Mutations in an antibody Fv directed at a LytR/CpsA/Psr regulator C-terminal domain

The site poses a mixed chemical problem: acidic side chains lie among hydrophobic patches and exposed backbone, so a binder must accommodate charge while covering nonpolar surface. The target comes from the LytR/CpsA/Psr regulator C-terminal domain-containing protein of Litorihabitans aurantiacus. All structures and binding outcomes here are predicted, and none has been measured.

Target sequence: MRVLNGASVQGLAGRVGEVVSGDGWTTVVPGNYTSPQPQVSTIFYNNEDLLDEAQALGALLGIEPITELADVPTITVVLRPDFQE

Starting Fv: VH: QVQLPESGPRLVKPSETLSLTCSVSGESISKRFIGWTWIRQHPGKGLEWIGNIYIRGKTKYSPSLKTRLTISIDTSKNQFYLRLNSATAADTAVYYCARLRWVRVRRVLKRHNDGVWGQGTTVTVSS VL: DIVMTQSPLSLPVTPGEPASISCRSSQSLLFIFGVSFLDWYLQKPGQSPQLLIYLASNRASGVPDRFSGSGSGTYFTLKISRVEAEDVGVYYCMQSLYFPRTFGQGTKVEIK

This is the structural model for those sequences.
Amino acid sequence: MRVLNGASVQGLAGRVGEVVSGDGWTTVVPGNYTSPQPQVSTIFYNNEDLLDEAQALGALLGIEPITELADVPTITVVLRPDFQE
Amino acid sequence: QVQLPESGPRLVKPSETLSLTCSVSGESISKRFIGWTWIRQHPGKGLEWIGNIYIRGKTKYSPSLKTRLTISIDTSKNQFYLRLNSATAADTAVYYCARLRWVRVRRVLKRHNDGVWGQGTTVTVSS
Amino acid sequence: DIVMTQSPLSLPVTPGEPASISCRSSQSLLFIFGVSFLDWYLQKPGQSPQLLIYLASNRASGVPDRFSGSGSGTYFTLKISRVEAEDVGVYYCMQSLYFPRTFGQGTKVEIK
């Protein structure tokens, strides 16, 4: 999975990636997010087999919008300024 | 049928802690992908969102209440709770608990209240 | 916080006639894929609020088809095509895109 920092908070993707890894998720890759949308923190998944995992991740992080998007390579957490650690 | 009765003291003195319980019946509170929320309604006024709690314990609080607010869950009792410290007259309201479920519109899923509410409990904060 | 402004605040109606309530948000509620995060609730006298419309235009289960929601972004409308006596109560819009979740002031619908 990817955790992408789209907020003005230095180190956020790395810290959230540690929270996710601490909950037993594997292969967590932090990165940056530069697109203007979505404007709130969102979890993307690329197929229905991953819906349950995306919902579990949303409950763990308190991220409510979850969106199916075929173009993401893996489950992708986009962090925006609304995210509360 | 799922029910969410609220309970707790109806009269709270200023500066004391307001404590409420939402008792969930008809389903397990630990059922996957469900969240829980508290909402209040002030006398003669509208509705105010207080906060959410998810089964893993993550909370989201109203910023105006955050410093005084704790929402917690006890899966063994099938209950979740509201604690609001340092109560004032401004906390006088009808308090509701409600269920959050996922809905899907197009490719977007969103957790929202699906119409399952408790009956409400009136709390008065007065000397 | 996102301010939700309803109009009118009081709406006397004659049974059998249409009614309309508007809701405006201080910021756009438009999310991706054209989904707006705006819900409508009805609180009948002496009852808890009940969900009518979710995500701008979707009727909740069990809600009669005389209720419809429309709008996108910052301006939304709830319409009742033919008001019935059981439709009296206070109608609220609520935004669920940003935290905190915020409600409009309410529109009291009553029979004149």

Numbering is sequential along each chain and follows no antibody scheme. Binder residues are marked heavy or light, and unmarked residues belong to the target. Each mutant is made from and compared with the parent, the best design up to that point.

1. Light Ile32→Gln changes a CDR-L1 residue that rests against Phe44 and Thr67. The mutant outperforms the starting design in silico and becomes the parent. Glutamine keeps this packing and adds a hydrogen bond to Thr67, probably because its amide suits a hydroxyl that isoleucine can only cover.

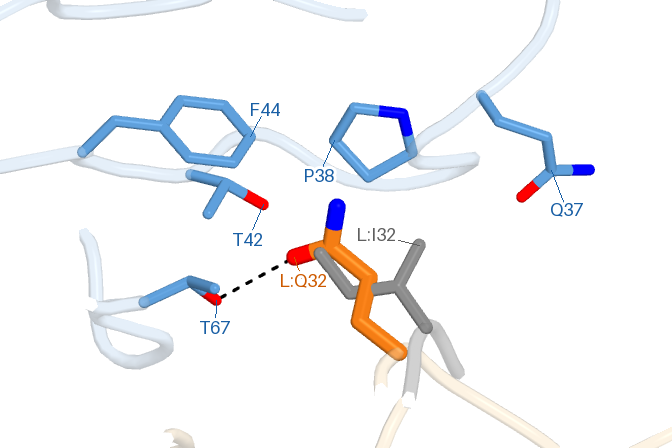
Light Ile32→Gln near target Phe44 and Thr67, with the old side chain gray, the new one orange and target residues blue. Throughout, dashed lines are the polar contacts of just the one model drawn; a bond that most other predictions lack is treated as absent in the text.

2. Heavy Lys110→Arg alters a CDR-H3 salt bridge partner of Glu64. Predicted binding is about the same, and the parent stays. Arginine only grazes Glu64 and Pro65, and light Phe31 loses Val40, which suggests that this particular salt bridge contributes little.

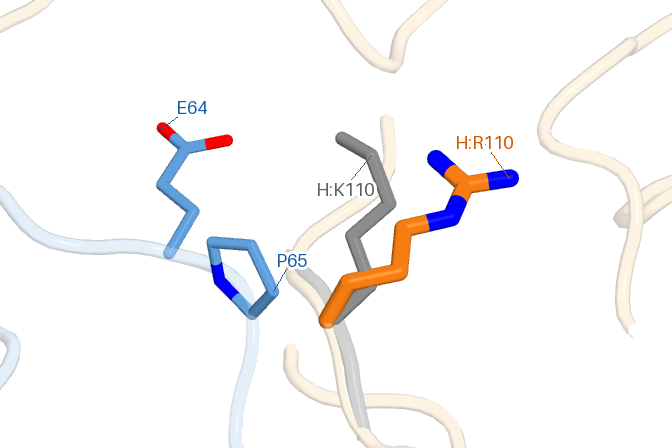
Heavy Lys110→Arg beside target Glu64 and Pro65.

3. Heavy Lys58→Tyr replaces a CDR-H2 residue that lies against Leu60 and Leu61 and hydrogen-bonds to the Gln84 backbone. This mutant underperforms in silico and is dropped. Tyrosine bonds to the backbone of Leu61 and Gln84, but heavy Arg32 loses Asp52, heavy Tyr54 stops packing against Glu64, and heavy Tyr61 loses Gln84. The large ring may displace its neighbors.

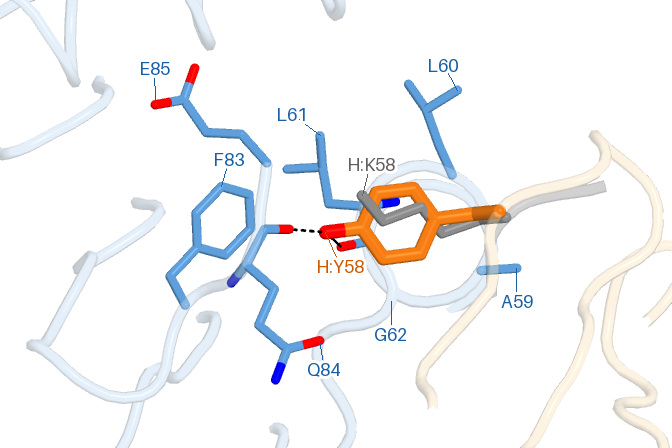
Heavy Lys58→Tyr with target Leu60, Leu61, Gly62 and Gln84.

4. Heavy Phe33→Lys removes a CDR-H1 ring from the helical surface of Asp52, Gln55 and Ala56. The mutant is predicted to bind more tightly and is the new parent. Lysine pairs with Asp52 and still lies along Gln55, although heavy Arg32 and heavy Lys110 lose their salt bridges. A polar partner likely suits the carboxylate better than a phenyl ring does.

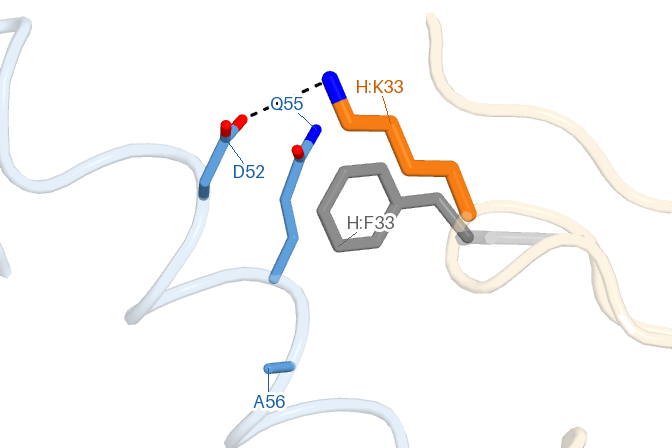
Heavy Phe33→Lys facing target Asp52, Gln55 and Ala56.

5. Heavy Tyr61→Leu is combined with light Phe31→Asn, light Leu97→Ile and light Tyr98→His. Heavy Tyr61 bonds through its backbone to Gln84, light Phe31 covers Pro38, Thr42 and Pro65, and the other two cover Gln39 and Val40. Predicted binding is far weaker, so none is kept. The heavy backbone bond survives, but light Asn31 has no lasting contact, light Ile97 retains only Val40, and light His98 hardly reaches it. Lost hydrophobic cover is a plausible cause, though no single mutation can be blamed.

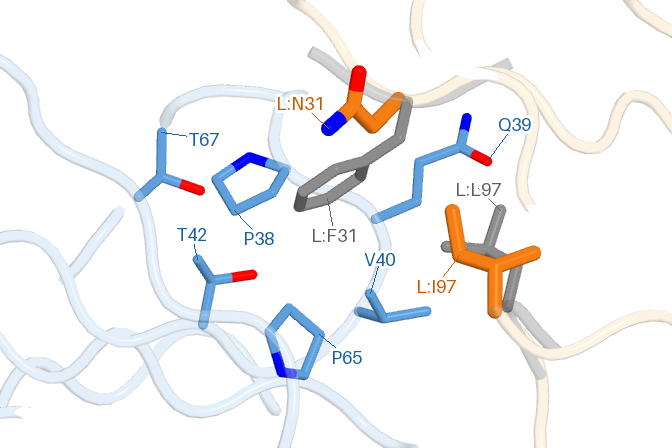
Light Phe31→Asn and light Leu97→Ile near target Pro38, Gln39, Val40, Thr42 and Pro65.

6. Heavy Arg107→Lys changes a CDR-H3 residue that holds Glu68 by packing, a salt bridge and a backbone hydrogen bond. The mutant matches the parent in silico and is not adopted. Only the bond between backbones remains, so the side-chain contacts appear dispensable.

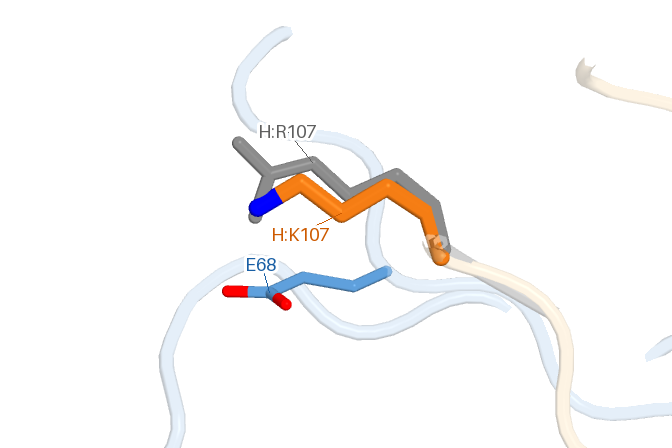
Heavy Arg107→Lys beside target Glu68.

7. Heavy Arg104→Pro and heavy Arg107→Val accompany light Tyr98→Leu and light Phe99→Met. Both arginines pair with Glu68, and heavy Arg104 also with Glu48. Light Tyr98 covers Gln39 and Val40, while light Phe99 brushes Glu64 and Asp82. The combination underperforms by a wide margin in silico and is discarded. Heavy Pro104 makes no stable contact, heavy Val107 keeps just its backbone bond, and both new light residues are peripheral. Unpaired glutamates, a constrained loop and lost aromatic packing could each contribute.

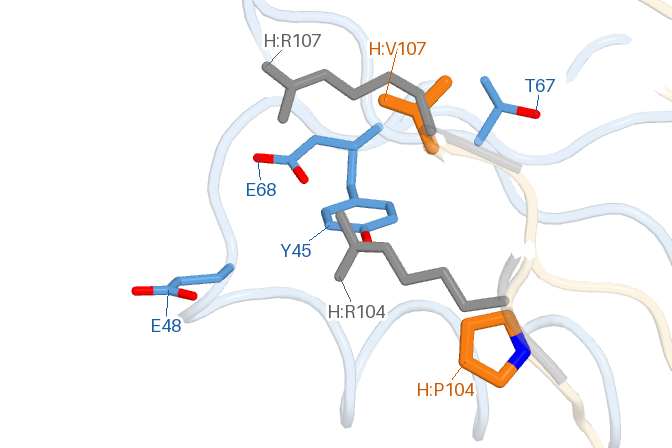
Heavy Arg107→Val and heavy Arg104→Pro near target Tyr45, Glu48 and Glu68.

8. Light Phe99→Arg acts alone on the CDR-L3 residue that skims Glu64 and Asp82. The mutant is predicted to bind far more weakly, leaving the parent in place. Arginine hydrogen-bonds to Gln84 without pairing with either acid, while heavy Lys60 loses Asp82 and Gln84, and heavy Lys58 loses Glu85. The ring may support neighboring loops, but the contacts do not fully explain so large a loss.

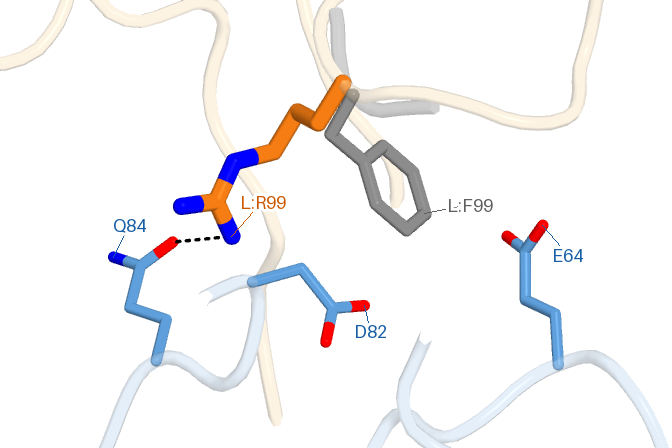
Light Phe99→Arg among target Glu64, Asp82 and Gln84.

9. Heavy Tyr54→Ser joins light Leu30→Ile, light Phe31→Leu and light Leu97→Asn. Heavy Tyr54 spans Ala59, Gly62 and Glu64, hydrogen-bonding to the last. Light Leu30 bonds through its backbone to Gln39, light Phe31 covers Pro38, Thr42 and Pro65, and light Leu97 covers Gln39 and Val40. In silico the mutant falls far below the parent and is set aside. Serine reaches only Ala59, light Ile30 disengages, and light Leu31 and light Asn97 merely skirt Val40. Thinner packing by both chains probably accounts for the decline.

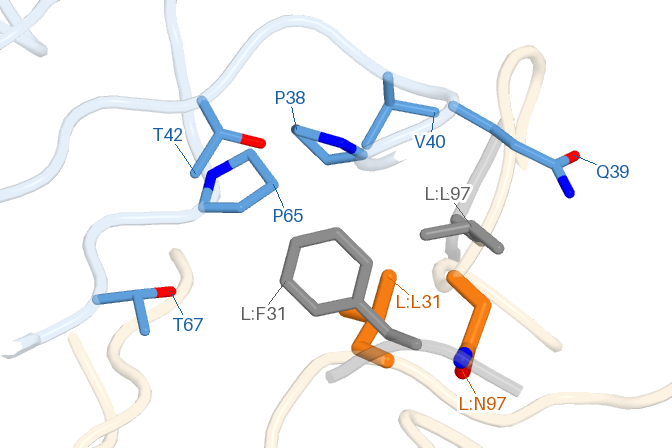
Light Phe31→Leu and light Leu97→Asn near target Pro38, Gln39, Val40 and Pro65.

10. Heavy Lys58→His revisits a residue now lying along Leu60, Leu61 and Gly62 and bonding to the backbone of Gln84 and Glu85. Predicted binding barely differs, and lysine is retained. Histidine settles against Ala59 and Leu60 without those bonds. Lysine therefore seems nonessential, and tyrosine's penalty may reflect its greater size.

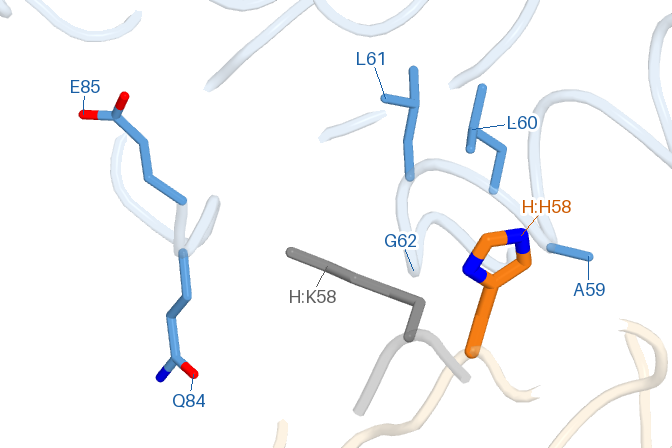
Heavy Lys58→His with target Ala59, Leu60, Gln84 and Glu85.

11. Heavy Lys33→His replaces the residue that pairs with Asp52 and touches Gln55. The two designs perform comparably in silico, so the parent stands. Histidine hydrogen-bonds to both residues, and heavy Arg32 regains its salt bridge to Asp52. Hydrogen bonding here, with a cation nearby, can apparently substitute for the direct ion pair.

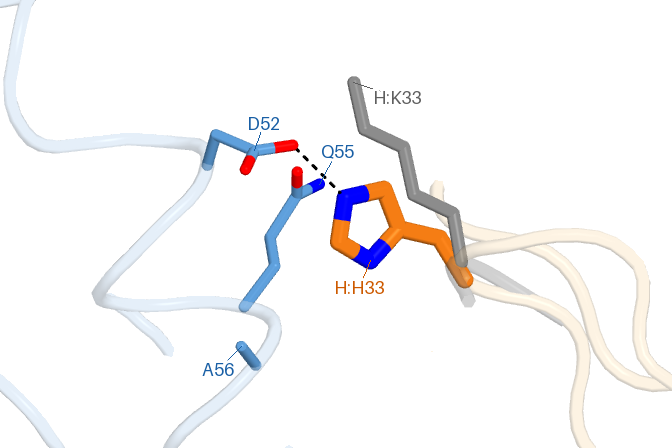
Heavy Lys33→His facing target Asp52 and Gln55.

12. Light Leu30→Tyr changes a CDR-L1 residue that meets Gln39 through a backbone hydrogen bond. The predicted effect is negligible, and the mutation is not carried forward. Tyrosine keeps that bond and adds no contact of its own, consistent with a side chain outside the interface.

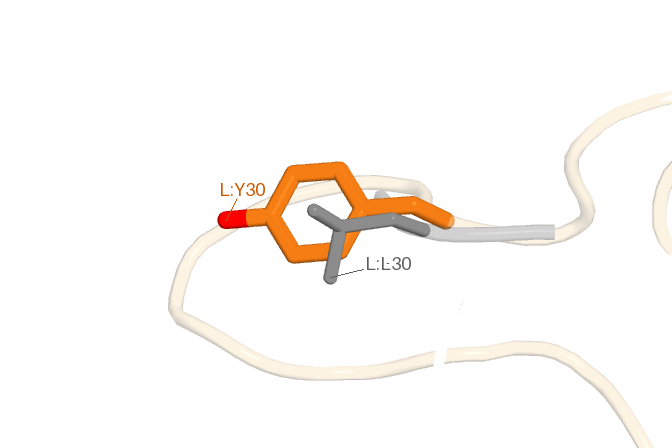
Light Leu30→Tyr, with no target residue near enough to draw.

13. Heavy Arg32→Phe, heavy Lys33→His and heavy Trp102→Ile come with light Phe37→Ile. Heavy Arg32 grazes Ala56, heavy Lys33 engages Asp52 and Gln55, heavy Trp102 spans Gln55, Glu64 and Ile66, and light Phe37 rests on Pro65. Weaker binding is predicted, and the parent is kept. All the new heavy residues touch Gln55, but none pairs with Asp52, heavy Ile102 misses Glu64 and Ile66, and light Ile37 loses Pro65. Histidine was tolerated alone, so the cost likely involves the lost aromatics or the removal of both cations near Asp52.

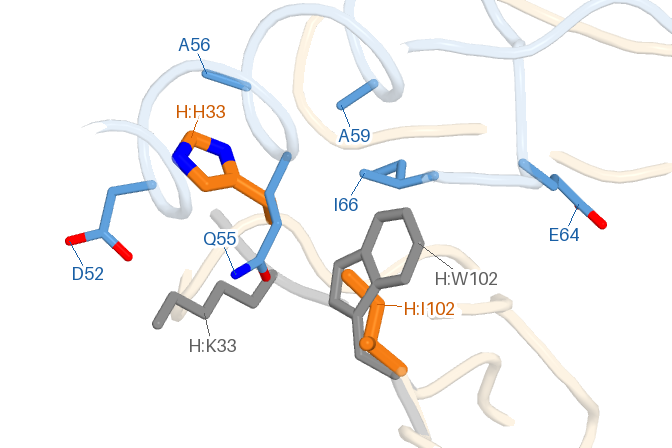
Heavy Lys33→His and heavy Trp102→Ile near target Asp52, Gln55, Glu64 and Ile66.

14. Heavy Ile55→Pro, Lys60→Arg, Arg107→Lys and Arg111→Leu all fall in the heavy chain. The isoleucine has no steady contact, and the lysine bonds to the Asp82 backbone and touches Gln84. The arginines meet Glu68 and Glu64, respectively. This mutant outperforms the parent in silico and replaces it. Heavy Pro55 reaches Ala59, heavy Arg60 adds a hydrogen bond to Gln84, heavy Leu111 gains a backbone-to-backbone bond with Glu64, and heavy Lys107 keeps only its backbone bond. That last mutation was neutral alone, so the gain probably involves the others, whose effects cannot be separated.

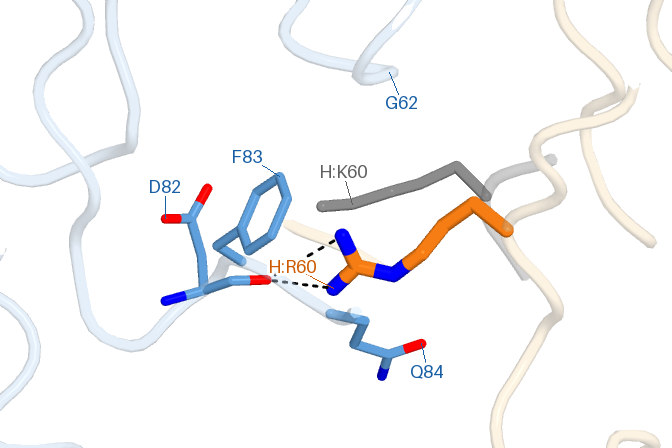
Heavy Lys60→Arg beside target Asp82 and Gln84.

15. Heavy Pro55→Lys, Lys107→Arg, Val108→Ile and Leu111→His are likewise all heavy-chain mutations. Proline touches Ala59, valine brushes Ile66 and Thr67, and lysine and leucine bond to the backbones of Glu68 and Glu64. The mutant underperforms in silico and is not retained. Both backbone bonds persist and heavy Ile108 packs against Thr67, but heavy Lys55 leaves Ala59, heavy Arg56 loses Leu60, and heavy Arg60 loses its Gln84 hydrogen bond. A looser CDR-H2 is one possible explanation.

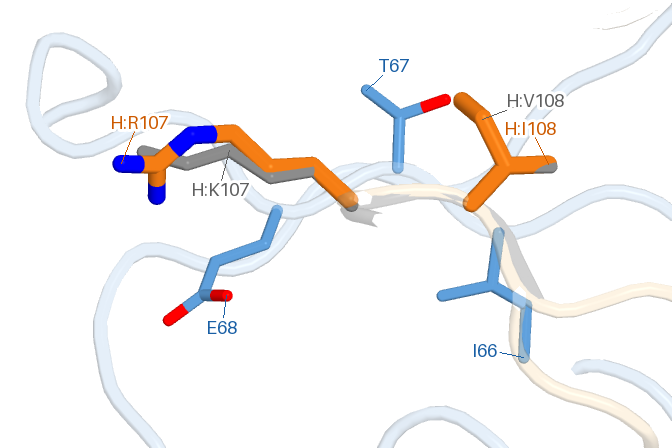
Heavy Lys107→Arg and heavy Val108→Ile along target Ile66, Thr67 and Glu68.

16. Light Leu30→Tyr is repeated on the current parent, where leucine still bonds through its backbone to Gln39. Predicted binding is again essentially unchanged, and leucine stays. The bond persists, supporting a mainly backbone role for this position.

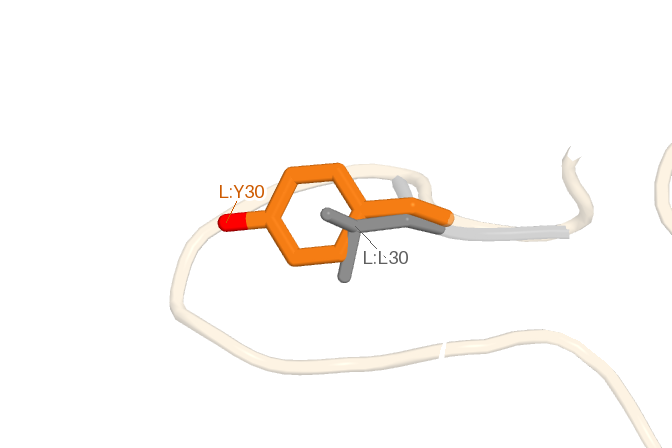
Light Leu30→Tyr, without any target residue close enough to be shown.

The best design is mutant 14, which has a confidently modelled interface and far outperforms the starting Fv in silico. It carries light Ile32→Gln and heavy-chain Phe33→Lys, Ile55→Pro, Lys60→Arg, Arg107→Lys and Arg111→Leu.

Final Fv: VH: QVQLPESGPRLVKPSETLSLTCSVSGESISKRKIGWTWIRQHPGKGLEWIGNIYPRGKTRYSPSLKTRLTISIDTSKNQFYLRLNSATAADTAVYYCARLRWVRVRKVLKLHNDGVWGQGTTVTVSS VL: DIVMTQSPLSLPVTPGEPASISCRSSQSLLFQFGVSFLDWYLQKPGQSPQLLIYLASNRASGVPDRFSGSGSGTYFTLKISRVEAEDVGVYYCMQSLYFPRTFGQGTKVEIK

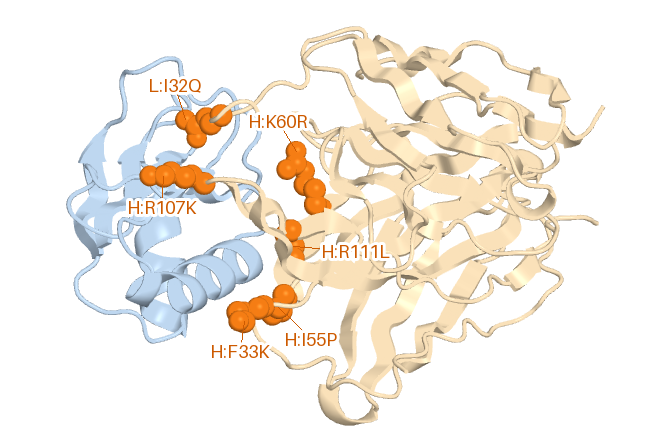
The final complex, with the target pale blue, the binder pale orange and side chains that differ from the start as orange spheres.

The predictions favor well-placed polar partners: lysine or histidine at heavy 33 for Asp52, and glutamine at light 32 for Thr67. In the final model, heavy Arg56 and heavy Arg104 pair with Asp23 and Glu48, while heavy Asn52, heavy Tyr54, heavy Lys110 and light Arg101 surround Glu64. Heavy 107, 109 and 111 bond backbone to backbone with Glu68, Ile66 and Glu64, and heavy 107 accepts either lysine or arginine. Heavy Pro55, heavy Arg60 and heavy Leu111 are favored as a set.

The predictions also favor keeping large hydrophobic side chains: heavy Tyr54 over Gly62, heavy Trp102 over Gln55 and Ile66, light Phe31 and light Phe37 over Pro65, and light Leu97 and light Tyr98 over Val40. That evidence comes only from combined mutations. They disfavor tyrosine at heavy 58 and especially arginine at light 99, so nearby acids alone do not justify adding a positive charge.